The target is a bacterial GCN5-related N-acetyltransferase.

Target sequence: MQPPSIQFVTPATPDQLTATRLIFTEYAEQLGIDLCFQGFEAELADLPGAYDAPQGALLLAMVDGEVVGCCALRALDAVDYPNAAEMKRLYVRKAFRRFGLGRQLAEAVLDMARAAGYHSVLLDTLDDMESARALYAEVGFVEIPPYYHNPIAGAHYLKVDL

Starting minibinder sequence: MSAEELENLVEEIDDLEDIARLIAEYDFDDEEAAILAMFLYPKYLREYGLPPDEESARLFKILFKWFMARYRAEEEAYFARTGRSPGRRRR

Folding the sequences together gives this model.
Amino acid sequence: MQPPSIQFVTPATPDQLTATRLIFTEYAEQLGIDLCFQGFEAELADLPGAYDAPQGALLLAMVDGEVVGCCALRALDAVDYPNAAEMKRLYVRKAFRRFGLGRQLAEAVLDMARAAGYHSVLLDTLDDMESARALYAEVGFVEIPPYYHNPIAGAHYLKVDL
Amino acid sequence: MSAEELENLVEEIDDLEDIARLIAEYDFDDEEAAILAMFLYPKYLREYGLPPDEESARLFKILFKWFMARYRAEEEAYFARTGRSPGRRRR
Repeated sequence: MQPPSIQFVTPATPDQLTATRLIFTEYAEQLGIDLCFQGFEAELADLPGAYDAPQGALLLAMVDGEVVGCCALRALDAVDYPNAAEMKRLYVRKAFRRFGLGRQLAEAVLDMARAAGYHSVLLDTLDDMESARALYAEVGFVEIPPYYHNPIAGAHYLKVDL
Repeated sequence: MSAEELENLVEEIDDLEDIARLIAEYDFDDEEAAILAMFLYPKYLREYGLPPDEESARLFKILFKWFMARYRAEEEAYFARTGRSPGRRRR
């Protein structure tokens, strides 16, 4: 029995952008957060939006043609972190988390951030996302003070130098 | 193994990965593997809260294929390193 085909793609077609909206929605539902305060509906309508090349990045993980994960990158306008980007929406469907796809997505997006000339990448994550936090540590992220006001309690803020 | 015995095996093991490992280790034939997959699919749907639609079935087949390929490769590597075959199932 042959292993499935794994591909990481930047969405470009209308079908791929629709798939992106669906997996971003699944991500947000898994977090259990109120999407309205982040402007999430507008983000979905405007995709790739802030994640567009060359200053951003957006990847889908596809396995035998099925979208099972995503990760995104956007420029970060933060005084304390010049020339930084922010990693967003790192997600792998629960059934597919045993295959290293989350680490591969994160590493691919960090490579894209490096190629774009960013000096560091930041992110925030919630206390109840312990498996994602372990992955971020494996990739080289370290904890930092908050870099923006987040109304959600229990957020952790991480950074990796490129 | 009979269908009843295969069903009981699935009831004892809830994890798709553990069942796929067992199939590879015990050298089940294609009919036995198909019966195991049939009993595993409803457990997969319940575990992940998924509807019994075509997408869920496609994803299940991909997962099963992936686990089987992993454990067949591990068995081949073990044999190459040690000269020992894995254990065989009993009929």

All structures here are computed models of target and binder together, and all outcomes are predictions, not measurements.

## Trial 1: Y48W

The predicted outcome of Y48W is a loss of binding relative to the parent, the best design so far and initially the starting sequence. Y48, on binder helix 3, rests against target K94 and A95. With tryptophan there is no reliable model of the complex, perhaps because the larger ring fits this loop poorly.

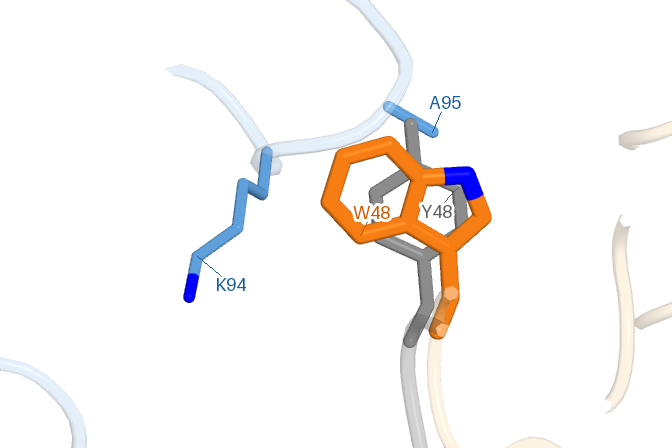
Y48W beside target K94 and A95, with the old side chain in gray, the new one in orange and target residues in blue. Each close-up shows one of several predicted models, with close polar atoms joined by dashes; the description keeps to bonds found in a majority of the models.

## Trial 2: P42D

Against the parent, the P42D variant is predicted to bind tighter. Neither proline nor aspartate at this helix 3 position keeps a consistent contact with the target, so contacts do not explain the gain. Removing proline, which lacks a backbone NH, may steady the helix. P42D is carried forward.

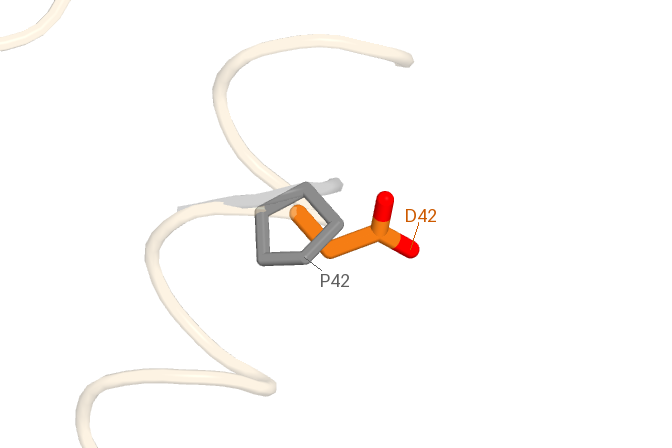
P42D, with no target residue near enough to draw.

## Trial 3: F67L

The F67L variant looks like a worse binder than the parent in the models. F67, on helix 4, lies against target R98 and F99. Leucine reaches only F99, and binder I62 also loses contact with target P4. The broad aromatic ring probably covers this patch better, and F67 stays.

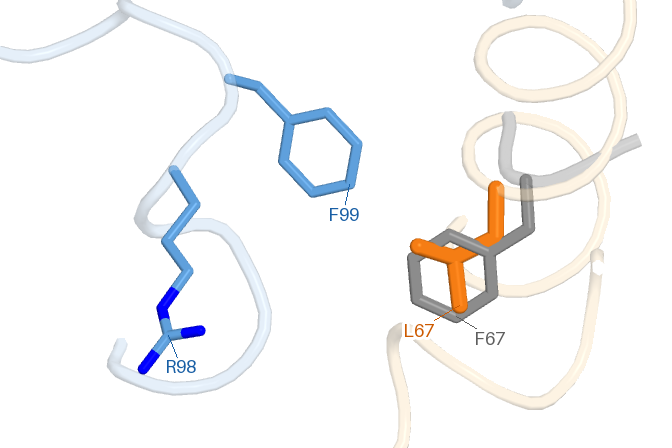
F67L with target R98 and F99.

## Trial 4: Y48E

The computed outcome of Y48E is a loss of binding. Glutamate keeps tyrosine's contacts with target K94 and A95 and adds a hydrogen bond to the A95 backbone, so the contacts alone do not account for the loss. Since tryptophan also fares worse, tyrosine may offer a particularly suitable size and shape.

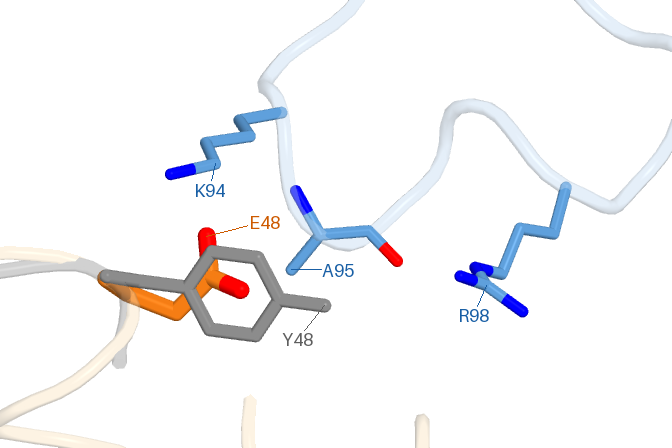
Y48E with target K94, A95 and R98.

## Trial 5: K65E

Compared with the parent, K65E is expected to bind more weakly. K65, on helix 4, lies along target M1 and P4 and forms a salt bridge with target D64. Glutamate keeps none of these, plausibly because D64 repels it.

The binder also shifts. Its L16 meets target F99, and its E17 and Y44 hydrogen-bond to the target backbone at R98 and A95, respectively. Meanwhile binder E55 leaves target E66 and R93, and binder R58 loses its packing against E66. The new contacts apparently do not compensate.

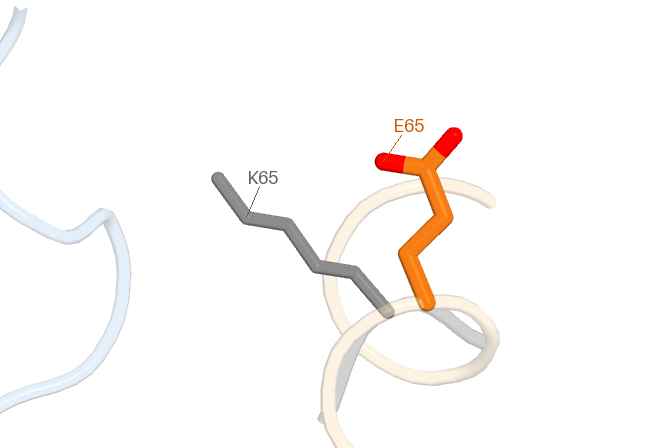
K65E, with the old binder laid onto the new pose and no target residue near enough to draw.

## Trial 6: A69N

As modelled, A69N looks like a worse binder than the parent. A69, on helix 4, sits against target P3. Asparagine keeps that contact and hydrogen-bonds to the backbone of target Q2, while binder F64 gains contact with target M1 and binder I62 loses target P4. The larger side chain may disturb nearby packing by more than a hydrogen bond repays.

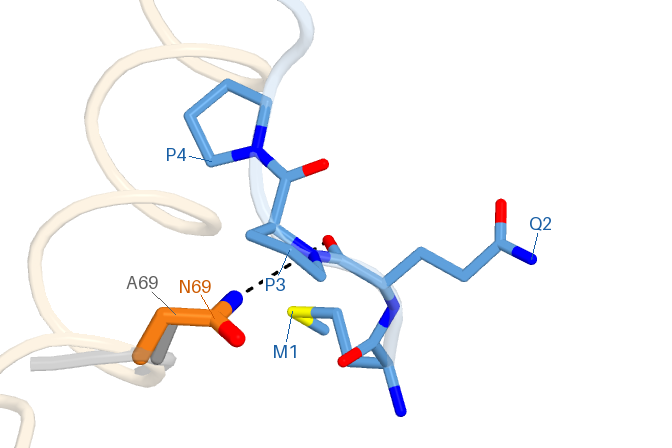
A69N with target M1, Q2, P3 and P4.

## Trial 7: L59K

The predicted outcome of L59K is a large loss of binding. L59, on helix 4, nestles against target E66 and F96, whereas the lysine variant has no dependable placement. Even with an acidic neighbour, burying a charge beside the phenylalanine ring is probably costly.

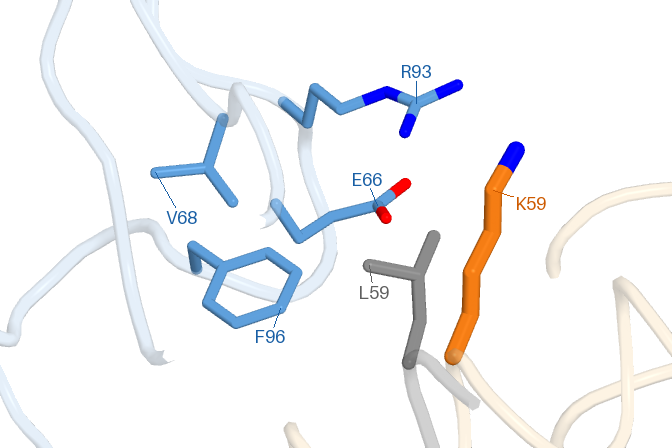
L59K with target E66, V68, R93 and F96.

## Trial 8: M68D

Set against the parent, M68D is computed to bind far more weakly. Binder M68, on helix 4, contacts target M1, and with aspartate the arrangement of the complex becomes uncertain. A flexible, nonpolar side chain likely suits the target's methionine much better than a charged one.

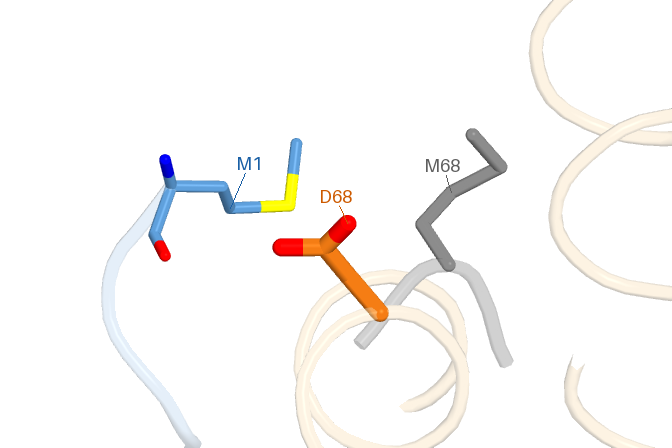
M68D with target M1.

## Trial 9: E47D

E47D looks like a worse binder than the parent in the prediction. E47, on helix 3, only grazes target K94, and the shorter aspartate makes no lasting contact. So faint a contact explains little, though reduced reach toward the lysine or aspartate's lower helix propensity could contribute.

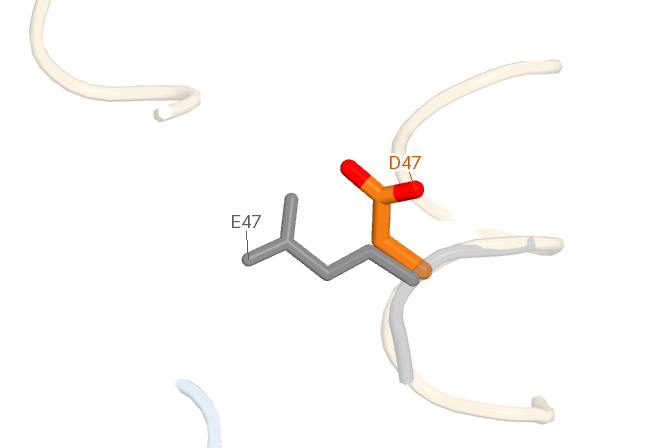
E47D, with no target residue close enough to show.

## Trial 10: E55L

The modelled outcome of E55L is a gain in binding. E55, on helix 4, forms a salt bridge with target R93 but also sits near the like charge of target E66. Leucine just brushes both, along with target L22. Relative to the parent, binder E17 gains packing against target R98, and binder L59 against R93. Relief of repulsion and closer packing seem to outweigh the lost salt bridge. E55L joins P42D in the parent.

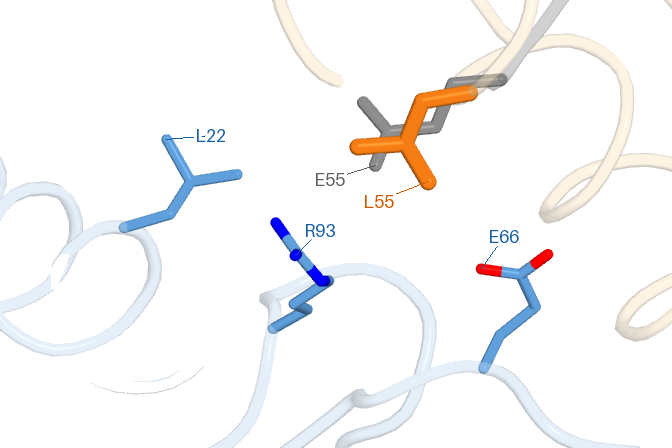
E55L with target L22, E66 and R93.

## Trial 11: R72A

Versus this new parent, R72A is predicted to bind far more weakly. R72, on helix 4, makes only glancing contact with target M1, yet the alanine variant cannot be placed reliably. That contact hardly explains so large a loss, although some side-chain bulk may be needed here.

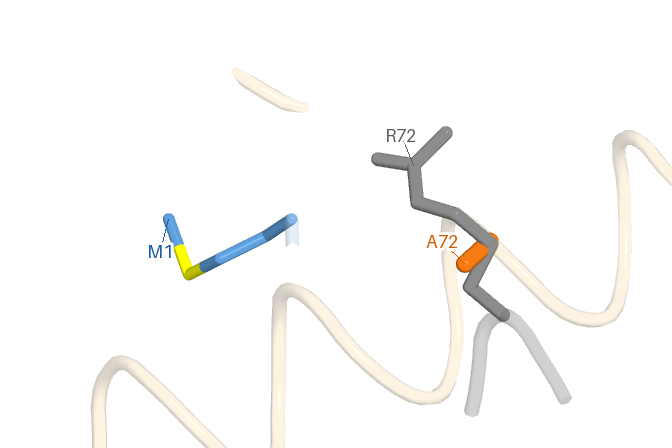
R72A with target M1, the variant laid onto the earlier design's pose.

## Trial 12: M68R

In the models, M68R looks like a far worse binder than the parent. Methionine's contact with target M1 gives way to a complex with no settled arrangement. Both a short acid and a long base fare badly here, which suggests that nonpolar character is what matters.

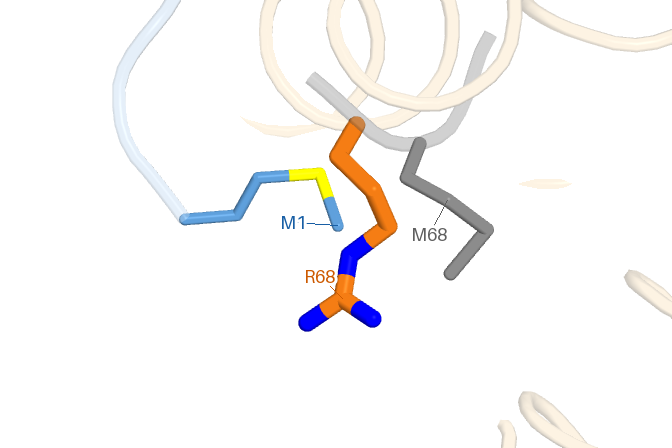
M68R with target M1.

## Trial 13: I62R

The expected outcome of I62R is a large loss of binding. I62, on helix 4, fits among target P4, V63, D64, E66 and F96, and the arginine variant yields no trustworthy model. Despite the nearby acids, this site probably needs a compact hydrophobic side chain.

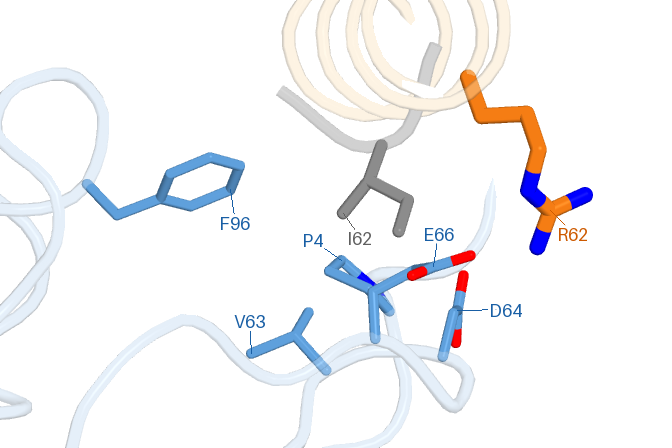
I62R with target P4, V63, D64, E66 and F96, the variant laid onto the earlier design's pose.

## Trial 14: L55R

Compared with the parent, L55R is computed to bind more weakly. Leucine's light contacts with target L22, E66 and R93 are replaced by a positive charge near R93. With both E66 and R93 nearby, either charge at binder position 55 meets its like, which may be why neutral leucine fares best.

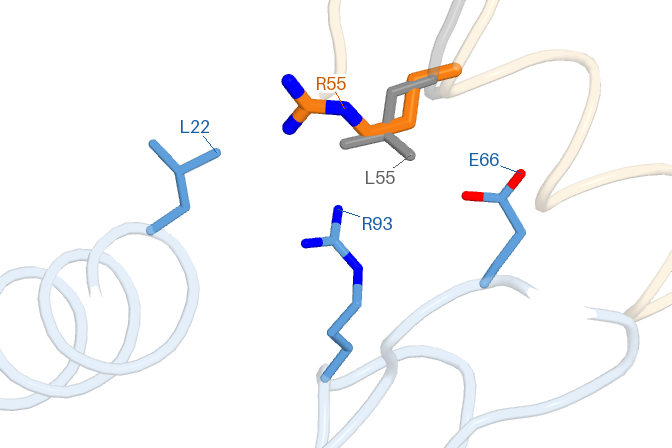
L55R with target L22, E66 and R93.

## Trial 15: D15V

D15V is predicted to be a far worse binder than the parent. D15, in a binder loop, forms a salt bridge with target R98. Valine cannot pair with that charge, and the binder's position becomes uncertain. The bridge is probably an important anchor, though aspartate may also help shape the loop.

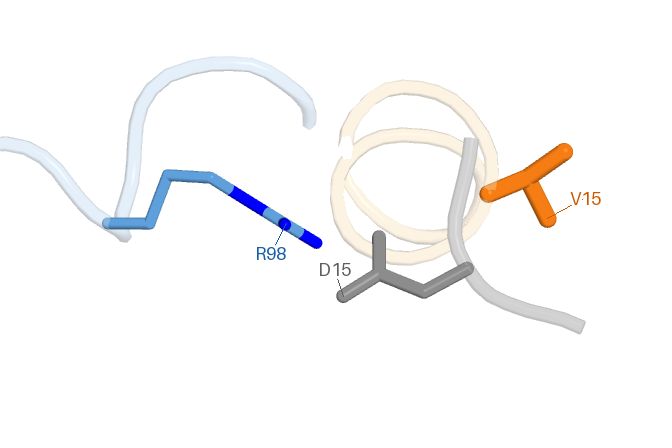
D15V with target R98, the variant laid onto the earlier design's pose.

## Trial 16: L63E

The computed outcome of L63E is a large loss of binding. Binder L63, on helix 4, presses against target A95, F96 and F99, and no convincing complex emerges with glutamate. A carboxylate on this nonpolar patch would likely shed water without finding a charged partner.

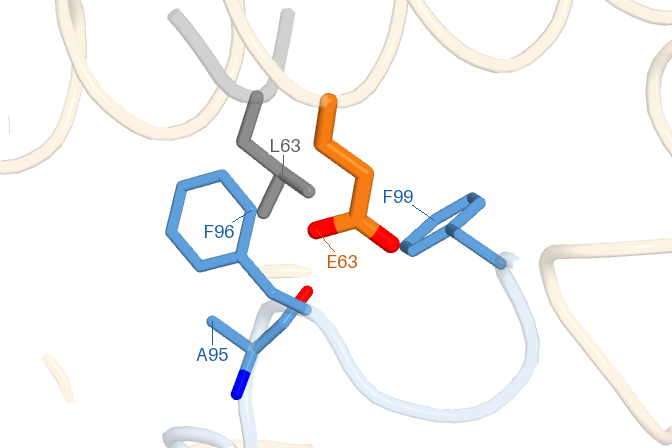
L63E with target A95, F96 and F99.

## Trial 17: R72L

The R72L variant and the parent are predicted to bind about the same. Leucine settles against target M1, which arginine only skims. Taken with the alanine result, this suggests that bulk matters more than charge at position 72. With no clear gain, the parent keeps R72.

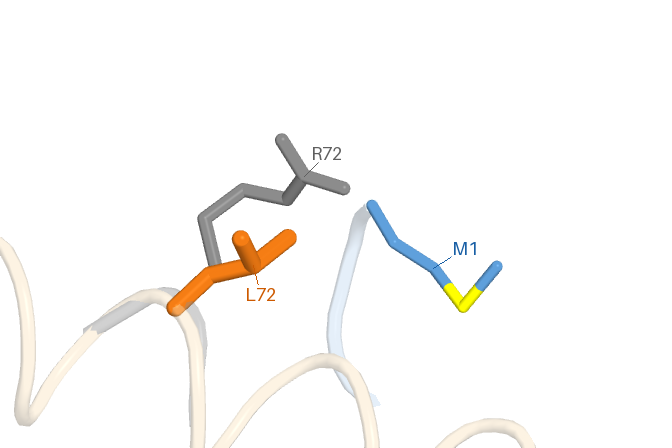
R72L with target M1.

## Trial 18: K65P

As modelled, K65P looks like a far worse binder than the parent. Lysine contacts target M1 and P4 and pairs with target D64, whereas the proline variant has no well-defined binding position. Like glutamate, proline cannot make the salt bridge, and it probably also distorts helix 4, which carries most of the interface.

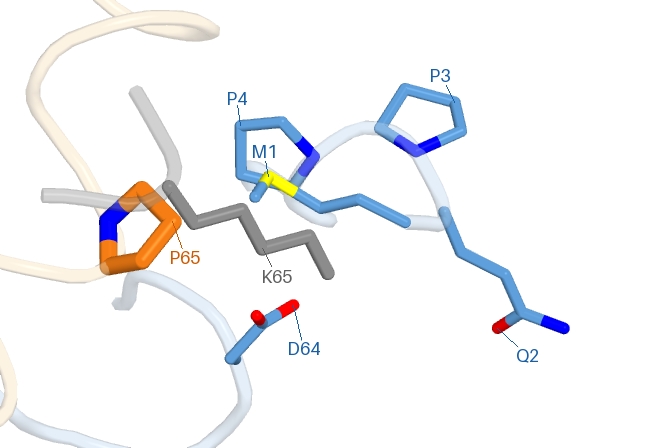
K65P with target M1, Q2, P3, P4 and D64.

## The resulting design

The best design overall carries P42D and E55L and is predicted to bind far better than the start, with a confidently modelled interface.

Final sequence: MSAEELENLVEEIDDLEDIARLIAEYDFDDEEAAILAMFLYDKYLREYGLPPDELSARLFKILFKWFMARYRAEEEAYFARTGRSPGRRRR

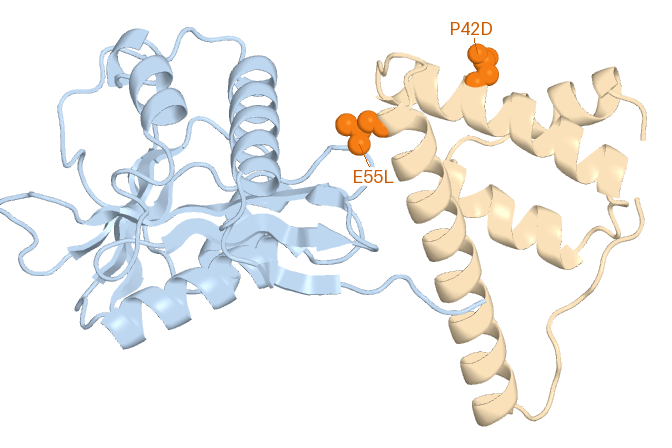
The whole final complex, with the target in pale blue, the binder in pale orange and the side chains that differ from the start as orange spheres.

The predictions favor a binder helix that lays a hydrophobic face across the target's F96 and F99 loop and its N-terminal segment. That face has aliphatic side chains at L59, I62 and L63, an aromatic ring at F67, nonpolar M68 and small A69. Binder W66 spans target P4, I6, V63, F96, F99 and L101, and binder R70 hydrogen-bonds to the target R98 backbone, although neither is tested by an edit. On helix 3, Y48 is preferred against target K94 and A95, as are glutamate over aspartate at 47 and aspartate over proline at 42.

Around this face, the models favor matched charges: binder D15 with target R98, and binder K65 with target D64. The untested salt bridges from binder E17 to target R98 and from binder R58 to target E66 follow the same pattern. Position 55, near opposite target charges, does best with neutral leucine, and position 72 appears to need more bulk than alanine. The predictions argue against charges on the hydrophobic face, proline within helix 4, removing the salt bridges at 15 and 65, and giving up a well-fitting side chain for an extra hydrogen bond.